# Reshaping a minibinder for a bacterial metallopeptidase, mutation by mutation

The surface our binder covers is made of several helical segments and the loops beside them, with a mix of nonpolar and charged side chains. It belongs to a bacterial protein of the metallopeptidase family.

Target sequence: MARADFQEILRQALDDLPELFRQALENVAVVVEDWPPDWLLDELEIPPDETLYGFYHGVPLPERSVSLTGNLPDKISIYRGPLVEDFPDPVELRRQIRVTLLHEIGHYFGMDEEDLGRIGYE

Starting minibinder, 73 residues: MEKLDETTYEKIRKLLMLAVSEGNTDFADVLTEAILERLVEKYKDDEEAAKYNADELREIHDEVMKEIEEKNQ

Predicted starting complex, target first:
């Protein structure tokens, strides 16, 4: 899948997000990368037969203390390679990008998987 | 005493206001609970800081609920 086609599907998935999650993205950059870097997979202890579709880079909202000056830019990386490889159908790809975005934005809020499930965003 | 950044409290208030104004009180409750859990863990060795930041969060939640109720009268 060409990068331009992926970017359009990503734009559609972003439009599919609930309003509360779209508002959060005013403070968070969404960046497309081809593959998760090896150092990140090692840090997260992801097995060689698994992968990563997205990752929130930054200090979650509830952990921003006065002792943390000069906060790093908030960023969500969306990894095109693994997503296209695992979800070649554009309809399913759009759905999986939406799920990935919801989970990474959830981490910005300080929510874990249980919290996201309680409000219907698994 | 260790505190959350003031802009962080402003962001939390804005999110709670948006959620409650749209009738999404489940999101507001989960957000508040998630932040409280993180505060308890972050300040587990400093009960004074834990209480201070938790009280600030509860006050913001109460202010948001009150403000929205007044607008809906």
């Amino acid at each position: 899948m060409a990068r331009a086609d992926f970017q359009e599907i990503l734009r559609q998935a972003l439009d599919d997000l609930p309003e509360l999650f779209r508002q959060a993205l005013e403070n968070v950059a969404v960046v497309v990368e081809d593959w998760p870097p090896d150092w990140l997979l090692d840090e997260l202890e992801i097995p060689p037969d698994e992968t990563l579709y997205g990752f929130y880079h930054g200090v979650p909202l509830p952990e921003r203390s006065v002792s943390l000056t000069g906060n790093l830019p908030d960023k969500i990386s969306i990894y095109r390679g693994p997503l296209v490889e695992d979800f070649p159908d554009p309809v399913e790809l759009r759905r999986q990008i939406r799920v990935t975005l919801l989970h990474e934005i959830g981490h910005y809020f300080g929510m874990d998987e249980e919290d996201l499930g309680r409000i219907g965003y698994e | 005493m260790e505190k959350l950044d003031e802009t962080t409290y402003e962001k939390i208030r804005k999110l709670l206001m948006l959620a409650v104004s749209e009738g999404n009180t489940d999101f507001a409750d989960v957000l508040t609970e998630a932040i409280l859990e993180r505060l308890v863990e972050k300040y587990k060795d400093d009960e004074e800081a834990a209480k201070y930041n938790a009280d600030e969060l509860r006050e913001i939640h109460d202010e948001v609920m009150k403000e929205i109720e007044e607008k809906n009268q």

The binder meets this surface with its N-terminal loop and the first two of its three helices. Every structure and binding effect here is computed, and none is measured. Each design mutates the current lead, the best binder up to that point, and is compared with it.

## N24→G and R38→F

Problem: What do N24→G, in the loop after helix 1, and R38→F, in helix 2, do together?

Solution: The pair is predicted to be deleterious, and the starting design stays. N24 rests on target L20, while R38 touches target P62 and hydrogen-bonds to the G110 backbone. Phenylalanine's side chain cannot make that bond, but the mutant has no reliable modelled placement, and either mutation could be responsible.

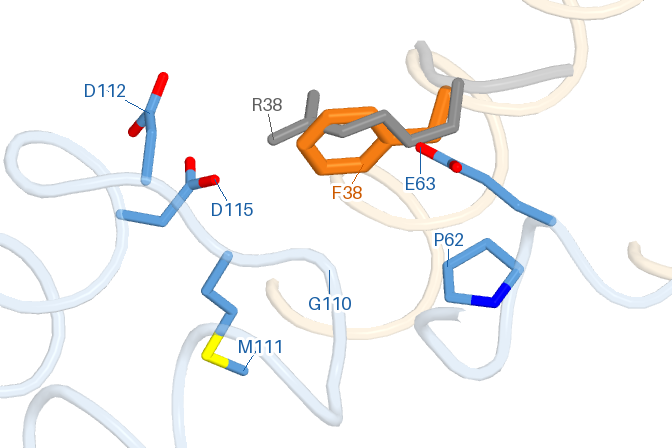
R38→F overlaid on the earlier pose near target P62, E63 and G110, with the old side chain gray, the new one orange and target residues blue. Here and below, any dashes link polar atoms that lie close in one sampled model; the discussion ignores those that don't recur across predictions.

## T8→A and L15→T

Problem: How does helix 1 fare with T8→A and L15→T?

Solution: These mutations are predicted to be beneficial, giving a new lead. Position 8 keeps its packing against target R64 but loosens from L61. T15 meets target F109 as the leucine does, and binder L4 gains contact with target P62. That contact may help, though the mutations' effects cannot be separated.

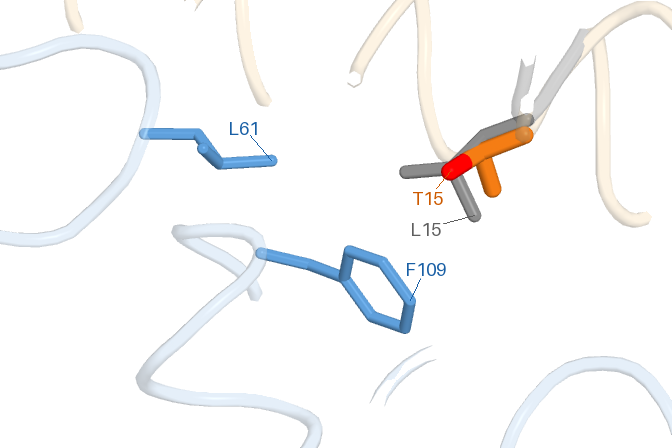
L15→T beside target L61 and F109.

## A34→S

Problem: What comes of adding a hydroxyl to helix 2 with A34→S?

Solution: The change is predicted to be neutral and is not kept. Alanine lies against target M111, whereas serine hydrogen-bonds to target D115 and the G110 backbone. Binder A19 also loses target L20, so the new bonds may only offset lost packing.

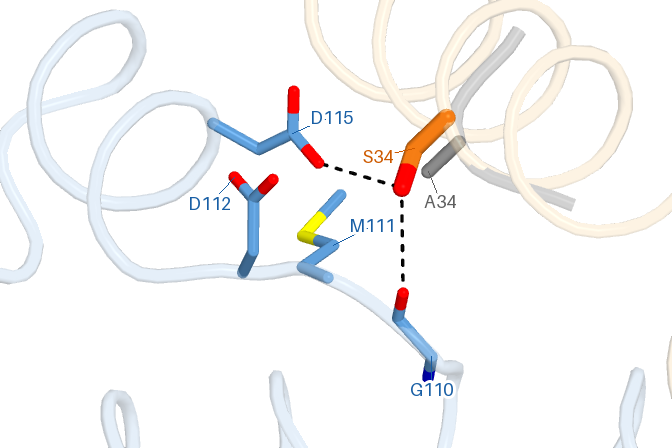
A34→S near target G110, M111 and D115.

## D26→E

Problem: Does lengthening an acidic side chain in helix 2, D26→E, matter?

Solution: The prediction is neutral, so D26 stays. Aspartate grazes target I119, and glutamate only brushes I119 and R118, suggesting a peripheral position. A new contact between binder L18 and target E19 brings no evident gain.

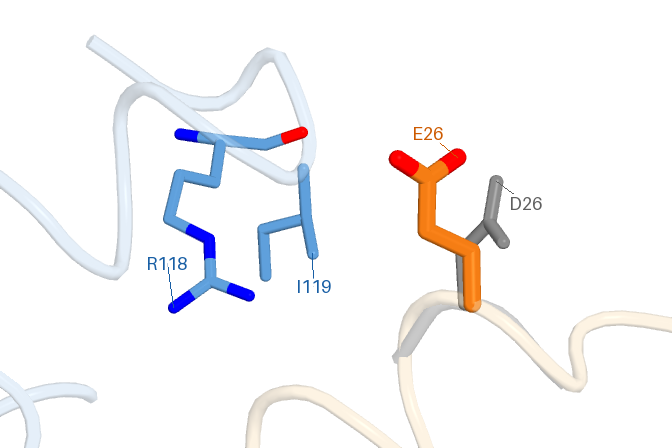
D26→E beside target R118 and I119.

## M17→Y and A34→S

Problem: What if A34→S comes with M17→Y in helix 1?

Solution: Together they are predicted to be beneficial, and both join the current lead. S34 again bonds to target D115 and the G110 backbone, this time preserving the packing with M111. Binder E22 gains a hydrogen bond to the backbone of target L20, while binder A19 loses touch with that residue. Position 17 has no lasting target contact before or after, so the tyrosine's contribution is probably indirect.

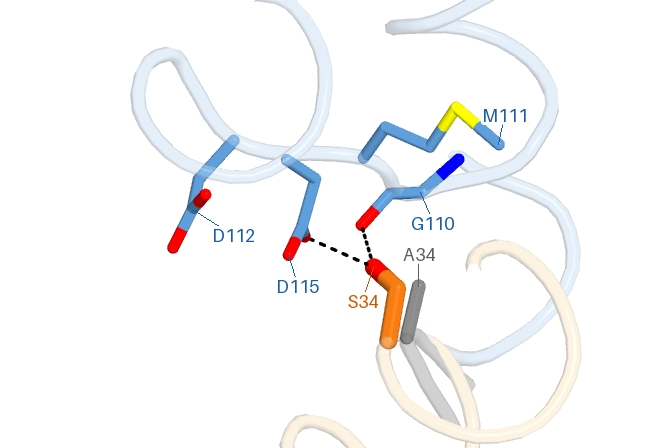
A34→S among target G110, M111, D112 and D115.

## R38→N

Problem: How does a shorter, uncharged side chain, R38→N, behave in helix 2?

Solution: It is predicted to be beneficial and is carried forward. Asparagine gives up arginine's salt bridge to target E63 but keeps the P62 contact and the hydrogen bond to the G110 backbone. Binder K14 now bonds to target Q23, and binder V30 reaches target M111. A compact hydrogen-bond donor may let the helices settle more snugly.

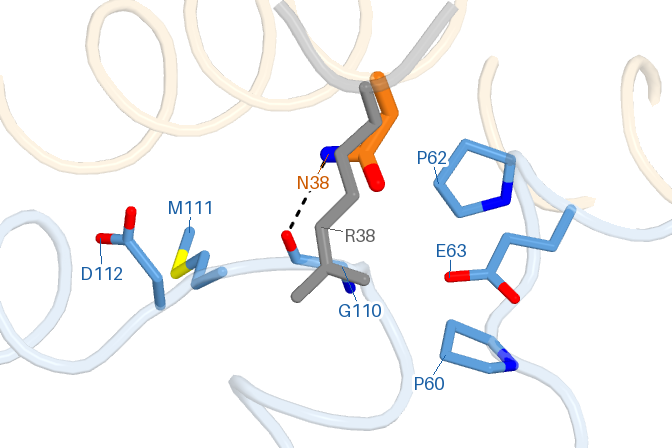
R38→N near target P62, E63 and G110.

## T15→V

Problem: What happens when T15→V swaps a hydroxyl for a methyl in helix 1?

Solution: The swap is predicted to be strongly deleterious, and T15 stays. Both residues touch target F109, so the local contact does not explain it. Elsewhere, binder K14 leaves target Q23 for a salt bridge with target E26, and binder V30 loses target M111, which may reflect a shifted fit.

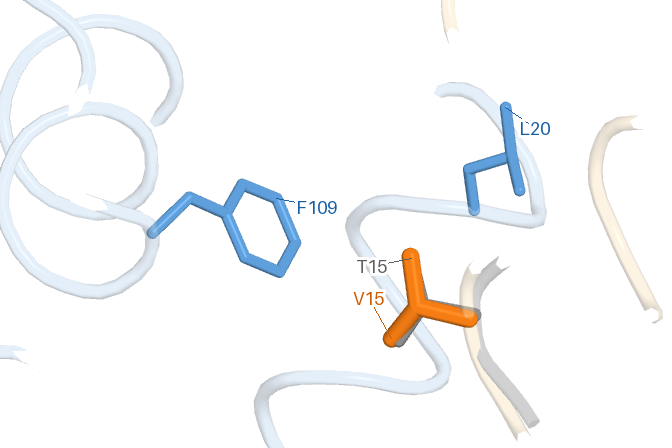
T15→V beside target L20 and F109.

## R58→K

Problem: What does exchanging positive residues in helix 3, R58→K, do?

Solution: This mutation is predicted to be beneficial and enters the current lead. Neither side chain consistently touches the target, so the contacts leave the gain unexplained.

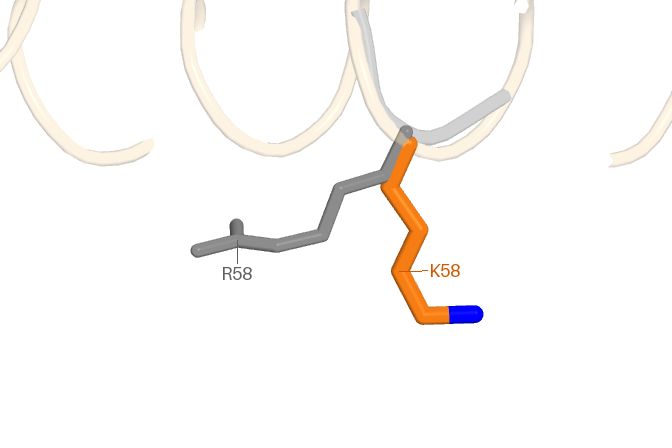
R58→K, with no target residue close enough to draw.

## F27→K

Problem: What follows when F27→K replaces a ring in helix 2 with a charge?

Solution: The predicted effect is strongly deleterious, so F27 is retained. Its ring nestles among target L20, F21, F109, M111, I119 and Y121, while the lysine design finds no dependable bound position. Losing the ring and burying a charge among these largely nonpolar residues are both likely to be costly.

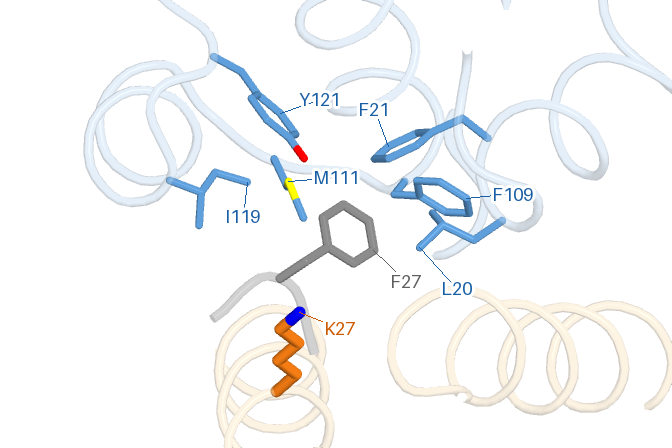
F27→K overlaid on the earlier pose, among target L20, F21, F109, M111, I119 and Y121.

## A8→E and V30→F

Problem: How do A8→E in helix 1 and V30→F in helix 2 fare?

Solution: They are predicted to be strongly deleterious and are dropped. A8 only skims target L61 and R64, but V30 fits against target M111, D115, R118 and I119. The mutant's placement is uncertain. Phenylalanine may be too large here, though the glutamate could also contribute.

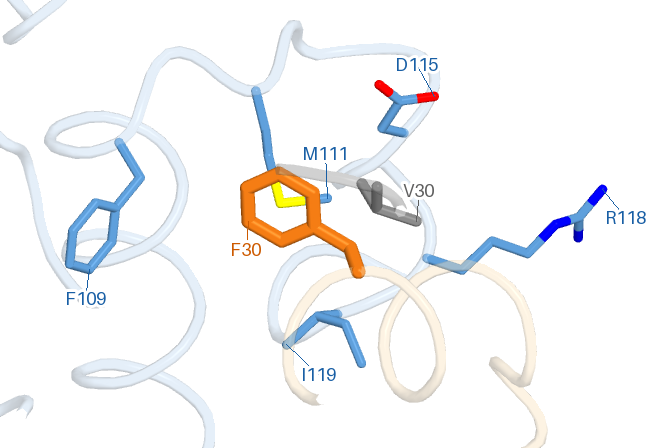
V30→F near target M111, D115, R118 and I119.

## N24→K and K42→G

Problem: What about N24→K in the loop with K42→G in helix 2?

Solution: This combination is predicted to be strongly deleterious, leaving the current lead unchanged. Position 24 stays marginal, brushing target L20 as either residue. K42 lies against target E63 and hydrogen-bonds to its backbone, and glycine does neither. Binder V30 also loses target M111. Glycine's tendency to loosen helices may add to the cost, but neither mutation is tested alone.

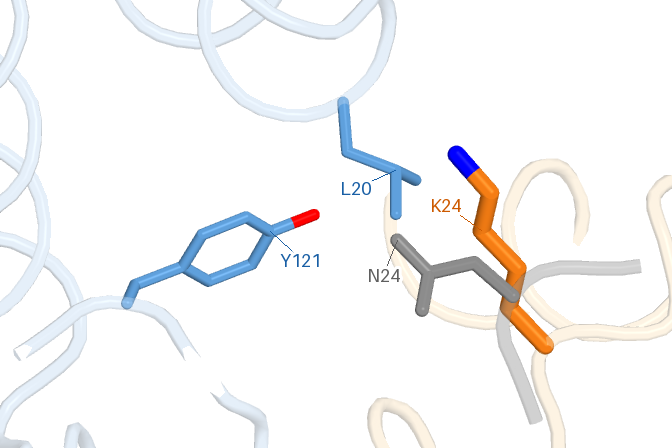
N24→K beside target L20 and Y121.

## V30→M

Problem: How does helix 2 respond to the longer, flexible side chain of V30→M?

Solution: The mutation is predicted to be strongly deleterious, and valine stays. Its fit against target M111, D115, R118 and I119 gives way to an ill-defined complex. Methionine is also hydrophobic, so size and shape probably matter here, consistent with the F30 design.

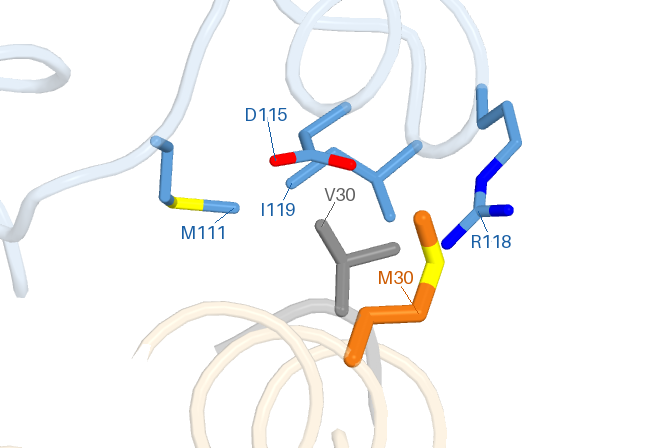
V30→M among target M111, D115, R118 and I119.

## I12→P and L18→Y

Problem: What do I12→P and L18→Y do in helix 1?

Solution: The prediction is strongly deleterious, and neither is kept. I12 lightly touches target L61, and L18 rests on target E19, L20 and Q23. The mutant cannot be placed with confidence. Proline lacks the backbone hydrogen that a helix uses for bonding, making it a plausible cause, though tyrosine's bulk may matter too.

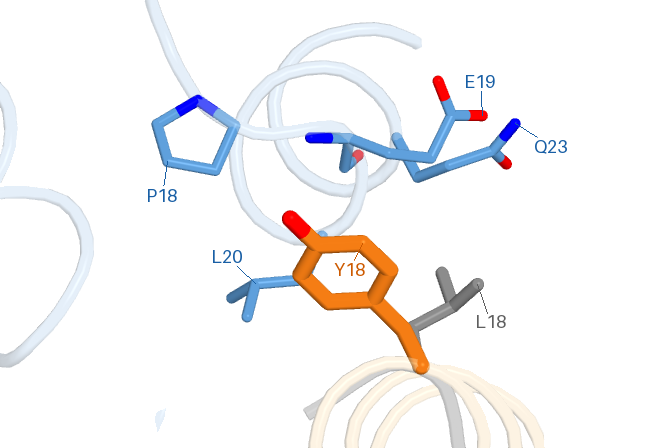
L18→Y overlaid on the earlier pose near target E19, L20 and Q23.

## K3→M and L4→E

Problem: How does the N-terminal loop take K3→M and L4→E?

Solution: The pair is predicted to be strongly deleterious and is set aside. In the current lead, binder K3 and D5 form backbone-to-backbone hydrogen bonds with target V66 and R64, and binder L4 touches target P62. Those interactions disappear, with E4 merely skimming target S65 and V66. The original side chains apparently help align the two backbones.

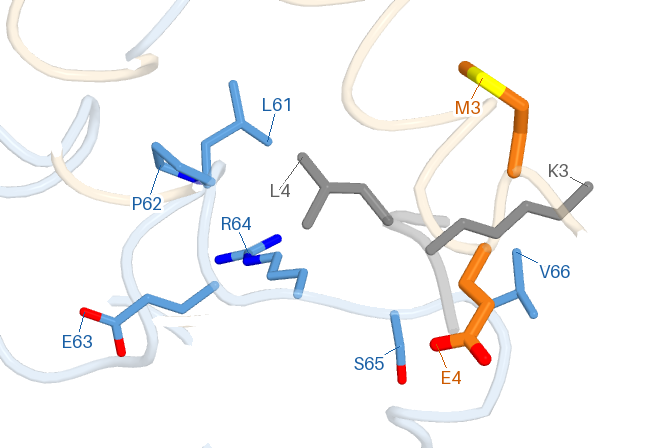
K3→M and L4→E along the target stretch from L61 to V66.

## I12→P and L18→G

Problem: What if I12→P is paired with L18→G instead?

Solution: This too is predicted to be strongly deleterious, and the current lead stands. No convincing complex emerges, and glycine has no side chain to replace leucine's against target E19, L20 and Q23. The proline shared by both designs is a suspect, but its effect is never isolated.

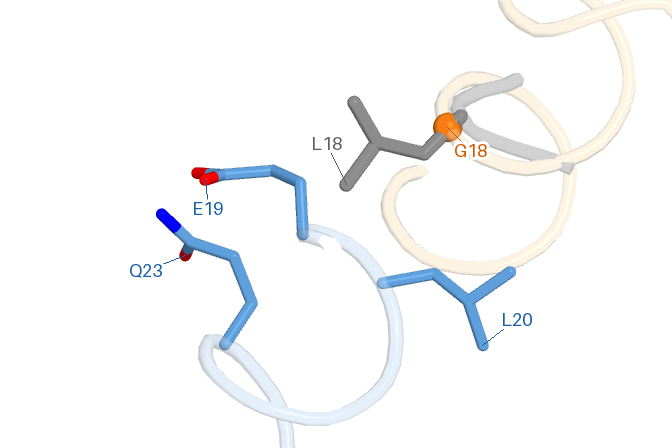
L18→G overlaid on the earlier pose beside target E19, L20 and Q23.

## K11→I

Problem: What does removing a charge from helix 1 with K11→I do?

Solution: It is predicted to be neutral, so K11 remains. Both side chains contact target L61, and isoleucine removes a positive charge near target R64. That repulsion may be mild, since lysine can flex toward water.

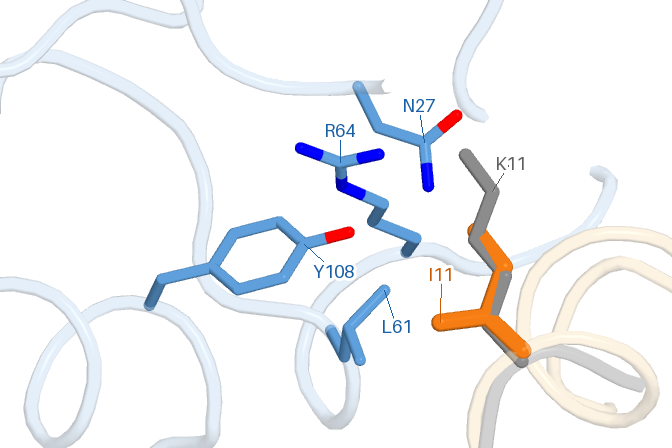
K11→I near target N27, L61, R64 and Y108.

## N24→L and S34→Y

Problem: What results from N24→L in the loop and S34→Y in helix 2?

Solution: The two are predicted to be strongly deleterious and are discarded. N24 only grazes target L20 and Y121, whereas S34 hydrogen-bonds to target D115 and the backbones of G110 and M111. Tyrosine probably cannot fit serine's space, although an uncertain pose and the second mutation leave the cause open.

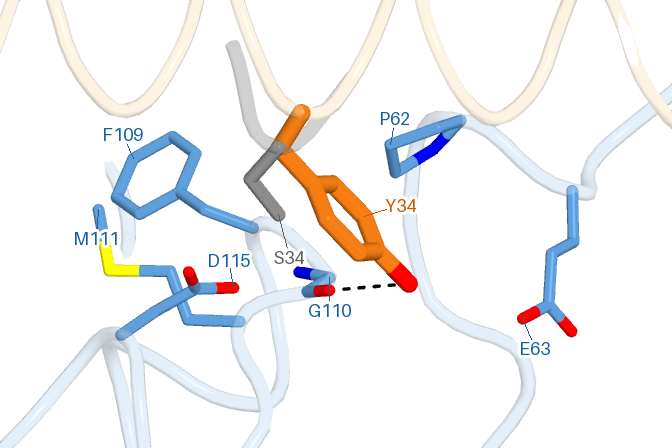
S34→Y near target F109, G110, M111 and D115.

## E37→K and A54→V

Problem: How does a charge reversal in helix 2, E37→K, fare with A54→V in helix 3?

Solution: The combination is predicted to be beneficial, and this design becomes the current lead. E37 puts a negative charge beside target D115, while K37 forms salt bridges with target D112 and D115. Position 54 makes no stable target contact either way. Turning repulsion into attraction is a plausible explanation, though valine may contribute indirectly.

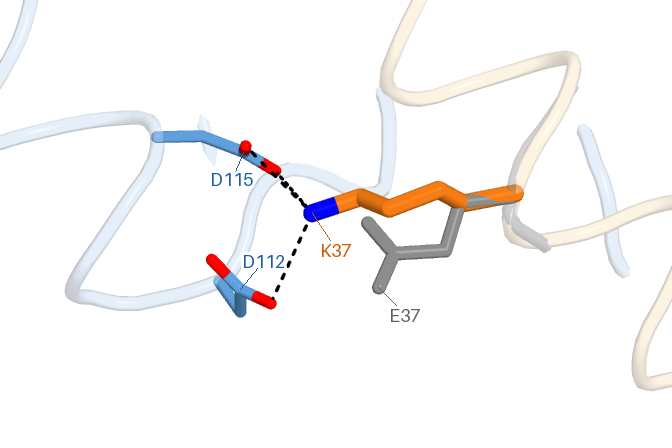
E37→K beside target D112 and D115.

## F27→Y

Problem: What does adding a hydroxyl to the helix 2 ring, F27→Y, change?

Solution: The predicted effect is neutral, and F27 stays. Tyrosine keeps target L20, F21, M111, I119 and Y121 but loses F109. Binder A8 and K11 gain packing with target L61 and N27 respectively, while binder K14 loses its bond to target Q23. Set beside the lysine result, this suggests that the ring is what counts.

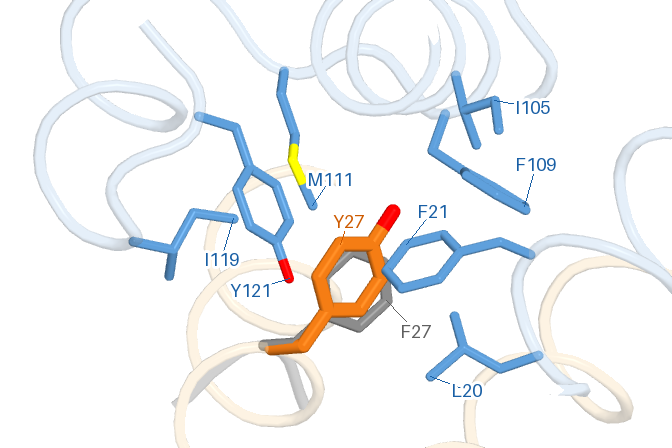
F27→Y among target L20, F21, F109, M111, I119 and Y121.

## The final design

The best design carries T8→A, L15→T, M17→Y, A34→S, E37→K, R38→N, A54→V and R58→K. It is predicted to be far better than the start, and its interface is modelled with confidence.

Final sequence: MEKLDETAYEKIRKTLYLAVSEGNTDFADVLTESILKNLVEKYKDDEEAAKYNVDELKEIHDEVMKEIEEKNQ

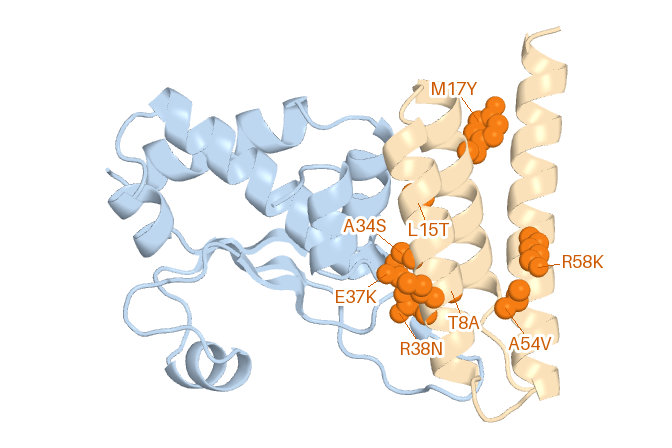
The final complex, with the target pale blue, the binder pale orange and side chains that differ from the start as orange spheres.

## What this target wants from a binder

The predictions favor a closely fitted hydrophobic center. That means an aromatic ring at binder position 27 for the patch around target L20, F21, M111 and I119, valine at 30, and L31 alongside against target F109 and M111. In helix 1, threonine is preferred to valine at 15, while L18 covers target E19, L20 and Q23.

Around this center, they favor compact polar side chains that reach the target backbone at G110: serine at 34, in company with Y17, and asparagine at 38. Complementary charges feature too, with binder K37 facing target D112 and D115, and binder E33 facing target R118. The best models also preserve the N-terminal backbone pairing with target R64 and V66, and the bond from binder K42 to target E63.

The clearest things to avoid are lysine at 27, methionine at 30 and valine at 15. Paired mutations also argue, less directly, against large rings at 30, 34 or 38, proline or glycine in the contacting helices, and replacing K3 and L4 together.